# Redesigning a minibinder for a DUF1492 protein

The starting design is a 78-residue minibinder whose two helices lie against a largely helical face of its target, a DUF1492 domain-containing protein from Megasphaera elsdenii. All structures and binding effects here come from computation, not measurement.

Target sequence: MSEAEEYLNTIRRLDARLRVKEHERKRLEDDICSLSAIDYSNSHVAGGKPLDISDKIARLDDIIRRANEEWDAFIDRRAEAASLIEQIEDPDQRDVLMGYYVWCFSWADVMADIGVGKTKLFELKRDAMAHFEVIYAKNAAFLKLRTQTDKDELERNGAN

Starting binder: MSLAELEHRFRRVYEVVRGTIQEALDLLREAAEDESLSEEEKREYRREARRILREAFAFAREGEEIWRREYREERRRR

Predicted structure:
Amino acid sequence: MSEAEEYLNTIRRLDARLRVKEHERKRLEDDICSLSAIDYSNSHVAGGKPLDISDKIARLDDIIRRANEEWDAFIDRRAEAASLIEQIEDPDQRDVLMGYYVWCFSWADVMADIGVGKTKLFELKRDAMAHFEVIYAKNAAFLKLRTQTDKDELERNGAN
Amino acid sequence: MSLAELEHRFRRVYEVVRGTIQEALDLLREAAEDESLSEEEKREYRREARRILREAFAFAREGEEIWRREYREERRRR
């Protein structure tokens, strides 16, 4: 996988990470907000030493804050990638990269949106990526650092 | 959609939900910490906080889904 393709793929990984964090937030939100009067009156939870409700609320706050920071970074990356993709002259090539990498649609959705089948899609993607690689190369040091920064954040947050 | 418009829309969604989320977290803290609240009042605070959180995050998700749909419809009209 080229460095240019890796740059674009990192945007899709940020999107997937945000969806995972949304799921985690919903689970903890439901846990906190559905606590029964029994849970409050007993202060004990089955399965060992329970988390304090204040600790759960602080954890929810942290998850939300981290997710908002990641969402902000995701917006920045989509805008940056879009500005680079817009330099491609062919509108179908732009639409392939915009749809898949910036809006994170499926390949099936991209094919439907452009009105092409799989063979034409692969040709468009190949040609679009070749043009994007030239555009990427004009800023390669900066964009490579951007990609590495995002990968480091994805690994750090994934460990947590 | 222009690059500037895209950035503006996403930033506005973030700013709108932040304050509302903090209000919901404050309700949860009050329900956990205020000994003068009855158990019924604590349950009401938790229900209200849950409603606020769900609405704030649904607003953000639905906004982005609308923009994704608008982009797709614009391309299909070509």
């Amino acid at each position: 996988m080229s460095e240019a393709e890796e740059y674009l793929n990192t945007i899709r990984r940020l999107d997937a990470r945000l969806r995972v964090k949304e799921h985690e937030r919903k689970r903890l939100e439901d846990d906190i907000c559905s606590l029964s009067a029994i849970d409050y009156s007993n202060s004990h939870v089955a399965g060992g030493k329970p988390l304090d409700i204040s600790d759960k609320i602080a954890r929810l706050d942290d998850i939300i804050r981290r997710a908002n920071e990641e969402w902000d970074a995701f917006i920045d990356r989509r805008a940056e990638a879009a500005s680079l993709i817009e330099q491609i002259e062919d509108p179908d090539q732009r639409d392939v990269l915009m749809g898949y990498y910036v809006w994170c649609f499926s390949w099936a959705d991209v094919m439907a949106d452009i009105g092409v089948g799989k063979t034409k899609l692969f040709e468009l993607k190949r040609d679009a990526m070749a043009h994007f690689e030239v555009i990427y190369a004009k800023n390669a040091a900066f964009l490579k650092l951007r990609t590495q920064t995002d990968k480091d954040e994805l690994e750090r947050n994934g460990a947590n | 959609m222009s690059l500037a418009e895209l950035e503006h829309r996403f930033r506005r969604v973030y700013e709108v939900v932040r304050g509302t989320i903090q209000e919901a977290l404050d309700l949860l803290r009050e329900a956990a910490e205020d000994e003068s609240l009855s158990e019924e009042e604590k349950r009401e605070y938790r229900r209200e906080a849950r409603r606020i959180l769900r609405e704030a995050f649904a607003f953000a998700r639905e906004g982005e889904e609308i923009w994704r749909r608008e982009y797709r419809e614009e391309r299909r009209r070509r």

Helix 1 of the binder lays hydrophobic side chains along the target's I57, I64, W71 and I75, while helix 2 contributes many salt bridges. Each variant carries substitutions in the binder and is compared with the reference, the best design so far.

1. Do L to F at position 3 and R to K at position 54 damage the interface? L3 rests on the target's A79, and R54 pairs with its D30. Result: yes, predicted binding suffers. The variant cannot be placed reliably on the target, so contacts cannot tell us which substitution matters.

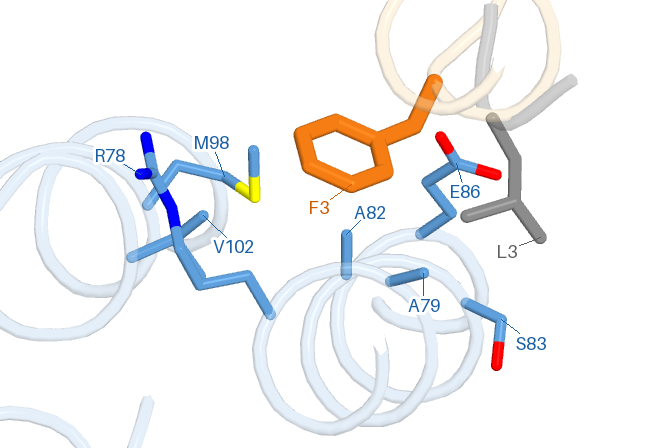
L to F at position 3 near target A79 and A82, with the old side chain gray, the new one orange and target residues blue. Here and below, any dashes link polar atoms that lie close in one sampled model; a bond that most other predictions lack is treated as absent in the text.

2. True or false: R to Y at position 11 with R to N at position 61 favors binding? These arginines form salt bridges to the target, R11 with D72 and D76, R61 with E22. Result: false; modelled binding is far worse. No dependable arrangement emerges. Removing two positive charges that face acidic residues is a plausible cause.

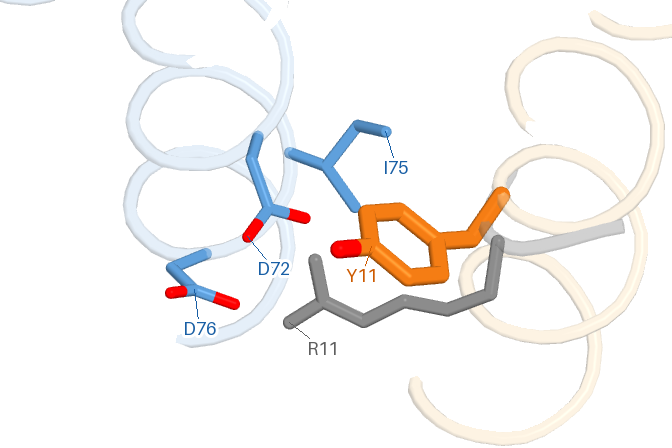
R to Y at position 11, overlaid on the reference pose, with target D72, I75 and D76.

3. Is binding better after L to Y at position 53 and R to Y at position 61? In helix 2, L53 touches the target's E29 and R61 pairs with its E22. Result: no, it is predicted to be much worse. The binder's placement is uncertain. Added bulk, the lost charge or both could be responsible.

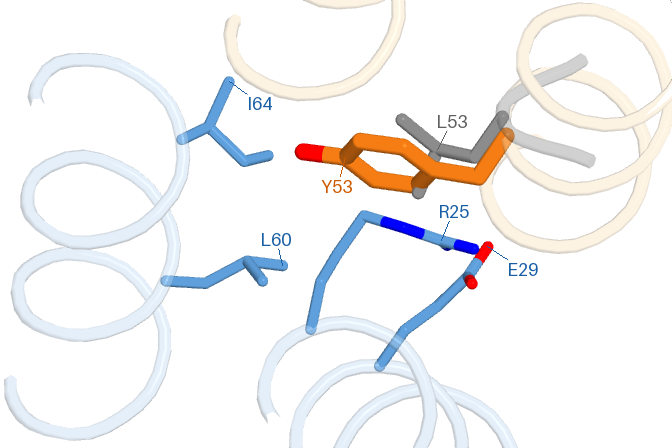
L to Y at position 53, with target R25, E29, L60 and I64.

4. Does L to M at position 53 alone, replacing the leucine against target E29, harm the interface? Result: no, computed binding improves, and this variant becomes the reference. M53 keeps that contact and also reaches the target's L60. Methionine is longer and more flexible than leucine, which probably lets it find hydrophobic surface farther away.

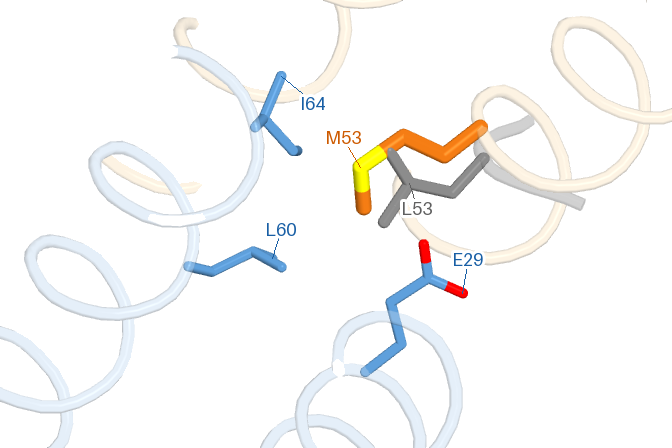
L to M at position 53, with target E29, L60 and I64.

5. True or false: A to V at position 32 favors binding? This helix 1 alanine only grazes the target's I53 and I57. Result: false; predicted binding falls sharply. Valine brushes the same residues plus target S54. Its branched side chain may fit poorly, but the contacts do not explain so large a loss.

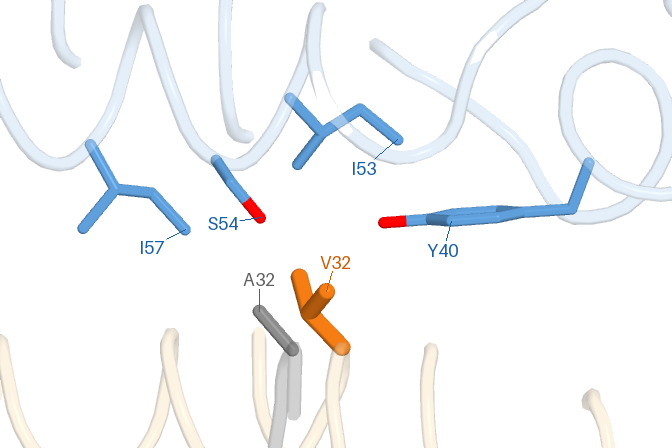
A to V at position 32, with target I53, S54 and I57.

6. Is binding better after E to P at position 7 and E to R at position 64? In the reference, both glutamates, one on each helix, pair with the target's R78. Result: no, it is expected to be far worse. The modelled complex is too uncertain to read. Proline may disrupt helix 1, and the new arginine may repel R78, but the effects cannot be separated.

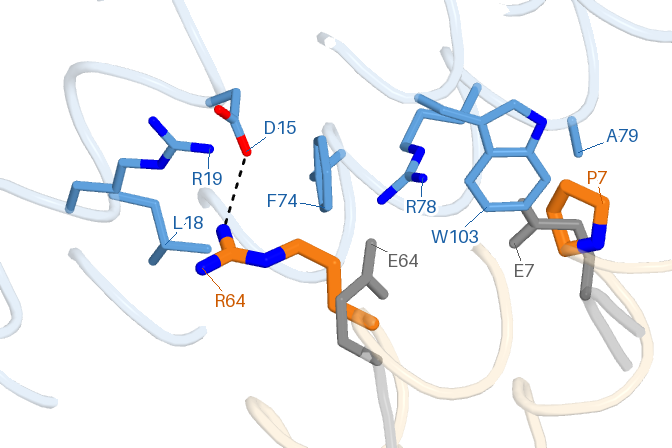
E to P at position 7 and E to R at position 64, with target R19, R78, A79 and W103.

7. Would R to Y at position 11 damage the interface by itself? R11 now lies against the target's I75 and forms a salt bridge with its D76. Result: yes, predicted binding suffers badly. Tyrosine still meets I75 but has no charge to offer D76, suggesting that packing alone is insufficient here.

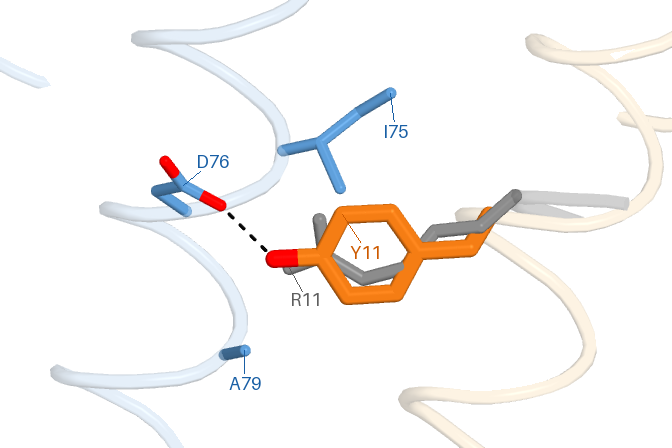
R to Y at position 11, with target I75, D76 and A79.

8. True or false: L to Q at position 25 with R to E at position 46 improves on the reference? L25 sits against the target's L60, D61 and I64, while R46 touches target I32 and hydrogen bonds to its backbone. Result: false; computed binding is much poorer. There is no trustworthy pose to inspect. A polar glutamine may suit that mostly hydrophobic patch badly, and glutamate cannot donate arginine's hydrogen bond.

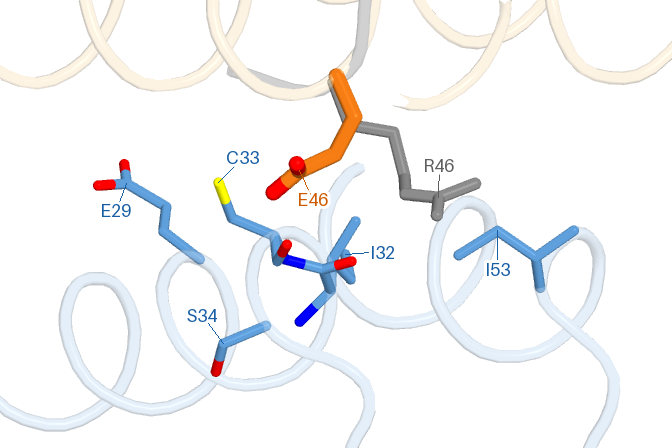
R to E at position 46, overlaid on the reference pose, with target E29, I32 and C33.

9. Is binding better after E to F at position 7 and Y to H at position 14? On helix 1, E7 pairs with target R78, while Y14 hydrogen bonds to target N68 and touches W71 and I75. Result: yes, it is predicted to be far better, and both substitutions enter the reference. F7 nestles among the target's I75, R78, A79, V102 and W103. H14 keeps tyrosine's packing partners without the hydrogen bond. Burying the phenyl ring plausibly outweighs a lost salt bridge, though histidine may contribute too.

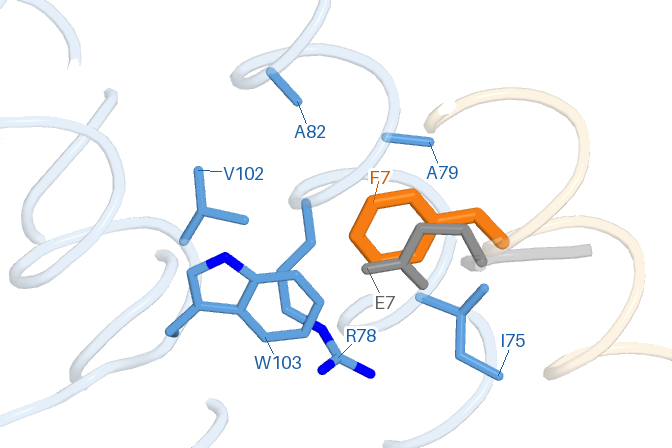
E to F at position 7, with target I75, R78, A79, V102 and W103.

10. Does R to E at position 54 hurt the interface? R54 pairs with the target's E29 and D30, hydrogen bonds to its K26 backbone and sits near its positive R25. Result: no, modelled binding holds about level, and the reference stays. E54 forms a salt bridge with K26 but lies close to the two acids. This patch mixes charges, so either sign probably meets both attraction and repulsion.

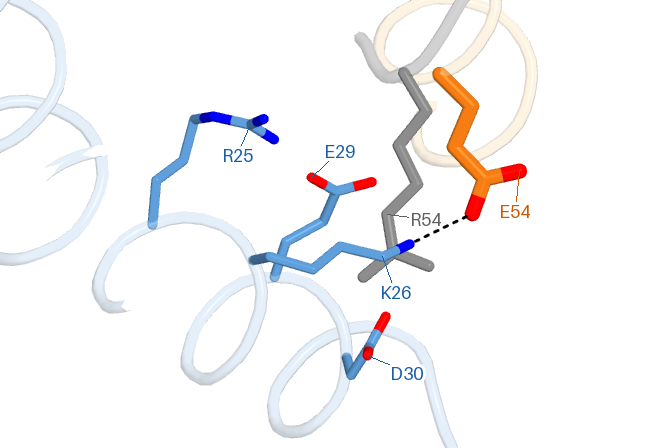
R to E at position 54, with target R25, K26, E29 and D30.

11. True or false: R to M at position 18 with R to Y at position 29 favors binding? On helix 1, R18 hydrogen bonds to the backbone of target N68 and pairs with D72, while R29 pairs with target D61. Result: true; predicted binding improves, making this the new reference. M18 lies against the target's N68 and W71. Y29 contacts its I57 and D61 and hydrogen bonds to the latter. Together, the new packing appears to repay the lost salt bridges.

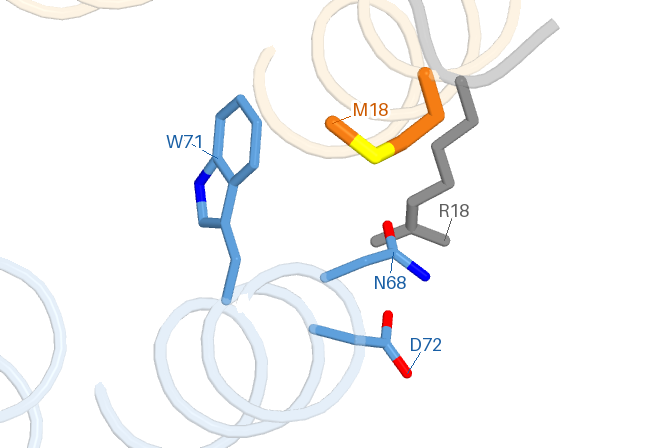
R to M at position 18, with target N68, W71 and D72.

12. Is binding better after E to D at position 39, where helix 2 just skims the target's S36? Result: no, it is predicted to be essentially unchanged, so the reference stands. The shorter aspartate makes no lasting contact with the target. There is probably little to gain or lose by trimming such a peripheral side chain.

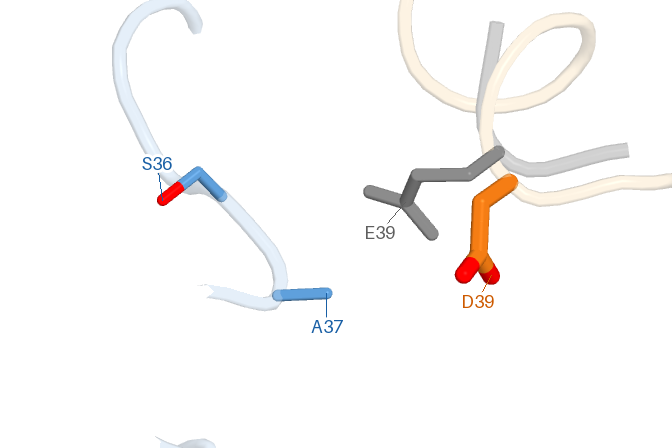
E to D at position 39, with target S36 and A37.

13. Does R to L at position 11 damage the interface? The arginine still touches target I75 and pairs with D76. Result: yes, expected binding drops steeply. Leucine retains the I75 contact, but the salt bridge disappears and the binder shifts on the target. With aromatic and aliphatic replacements faring alike, the positive charge is the likely missing ingredient.

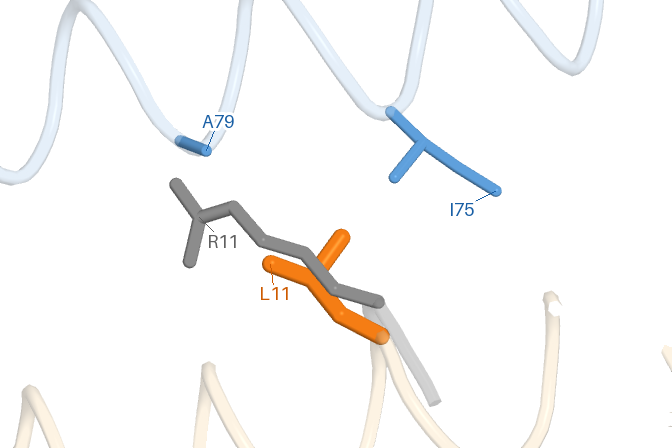
R to L at position 11, with the reference binder overlaid on the variant's pose, beside target I75 and A79.

14. True or false: F to M at position 57 favors binding? This helix 2 ring rests on the target's R25 and W71. Result: false; computed binding is about the same, and F57 stays. Methionine contacts the target's E22 and K26 instead, apparently exchanging one set of contacts for another of similar value.

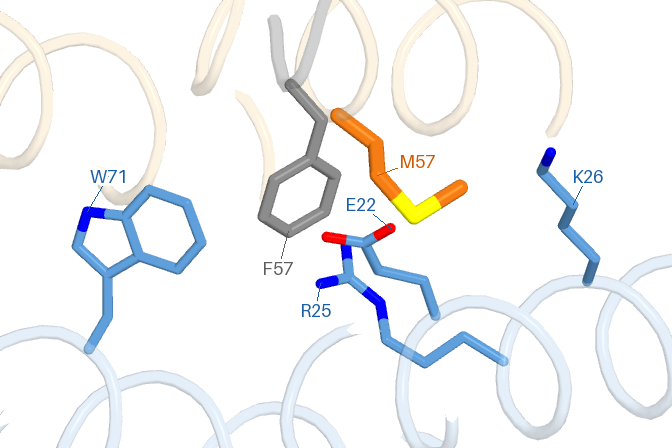
F to M at position 57, with target E22, R25, K26 and W71.

15. Is binding better after H to R at position 14 and I to F at position 21? H14 touches the target's W71, D72 and I75, and I21 meets its I64. Result: no, the prediction hardly moves, and neither substitution is kept. Those contacts persist, while R14 adds a hydrogen bond to target N68 and a salt bridge with D72, and F21 reaches target R25. Losses elsewhere, including M53's contact with target L60, may cancel the gains.

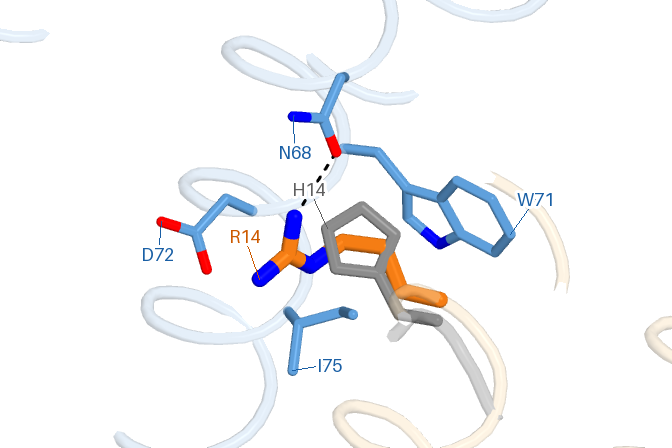
H to R at position 14, with target N68, W71, D72 and I75.

16. Would F to I at position 7 harm the interface? In the reference, F7 lies against the target's R78, A79 and W103. Result: yes, predicted binding suffers greatly. Isoleucine touches only A79. Being hydrophobic seems insufficient here, probably because it takes the ring's reach and flat face to span this patch.

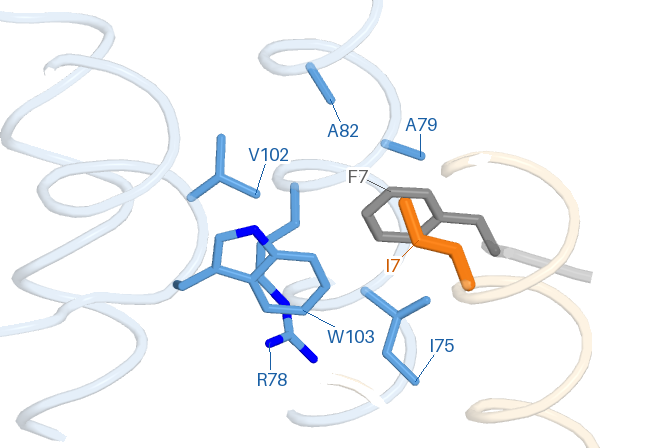
F to I at position 7, with target R78, A79 and W103.

The best design overall is variant 11, predicted to bind far better than the start and modelled with a confident interface. It carries E to F at position 7, Y to H at position 14, R to M at position 18, R to Y at position 29 and L to M at position 53.

Final binder: MSLAELFHRFRRVHEVVMGTIQEALDLLYEAAEDESLSEEEKREYRREARRIMREAFAFAREGEEIWRREYREERRRR

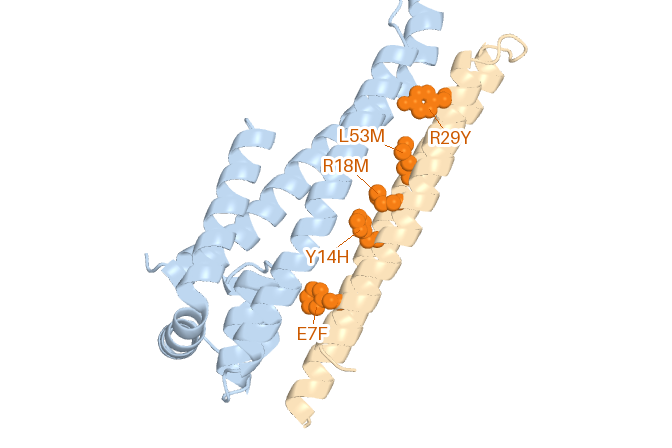
The whole final complex, with the target pale blue, the binder pale orange and side chains that differ from the start as orange spheres.

What does this target want from a binder? The predictions favor extensive packing along helix 1, anchored by a well-placed charge. The clearest preferences are phenylalanine at position 7, spanning the target's R78, A79 and W103, and arginine at position 11, paired with its D76. Binder residues F10, H14, M18, I21, L25 and Y29 continue the packing toward target I57, though H14, M18 and Y29 all arrive in paired substitutions, so their individual value is uncertain.

On helix 2, the predictions favor a flexible methionine at position 53, reaching target L60. The best design also keeps salt bridges from binder R61 to target E22 and from binder E64 to target R78. Positions 39, 54 and 57 tolerate aspartate, glutamate and methionine, respectively.

The predictions argue against an uncharged residue at position 11, a smaller branched one at position 7, and valine in place of alanine at position 32. Paired substitutions also suggest caution with proline in helix 1, a polar residue at position 25, removing the charge at position 61, and reversing it at positions 46 or 64.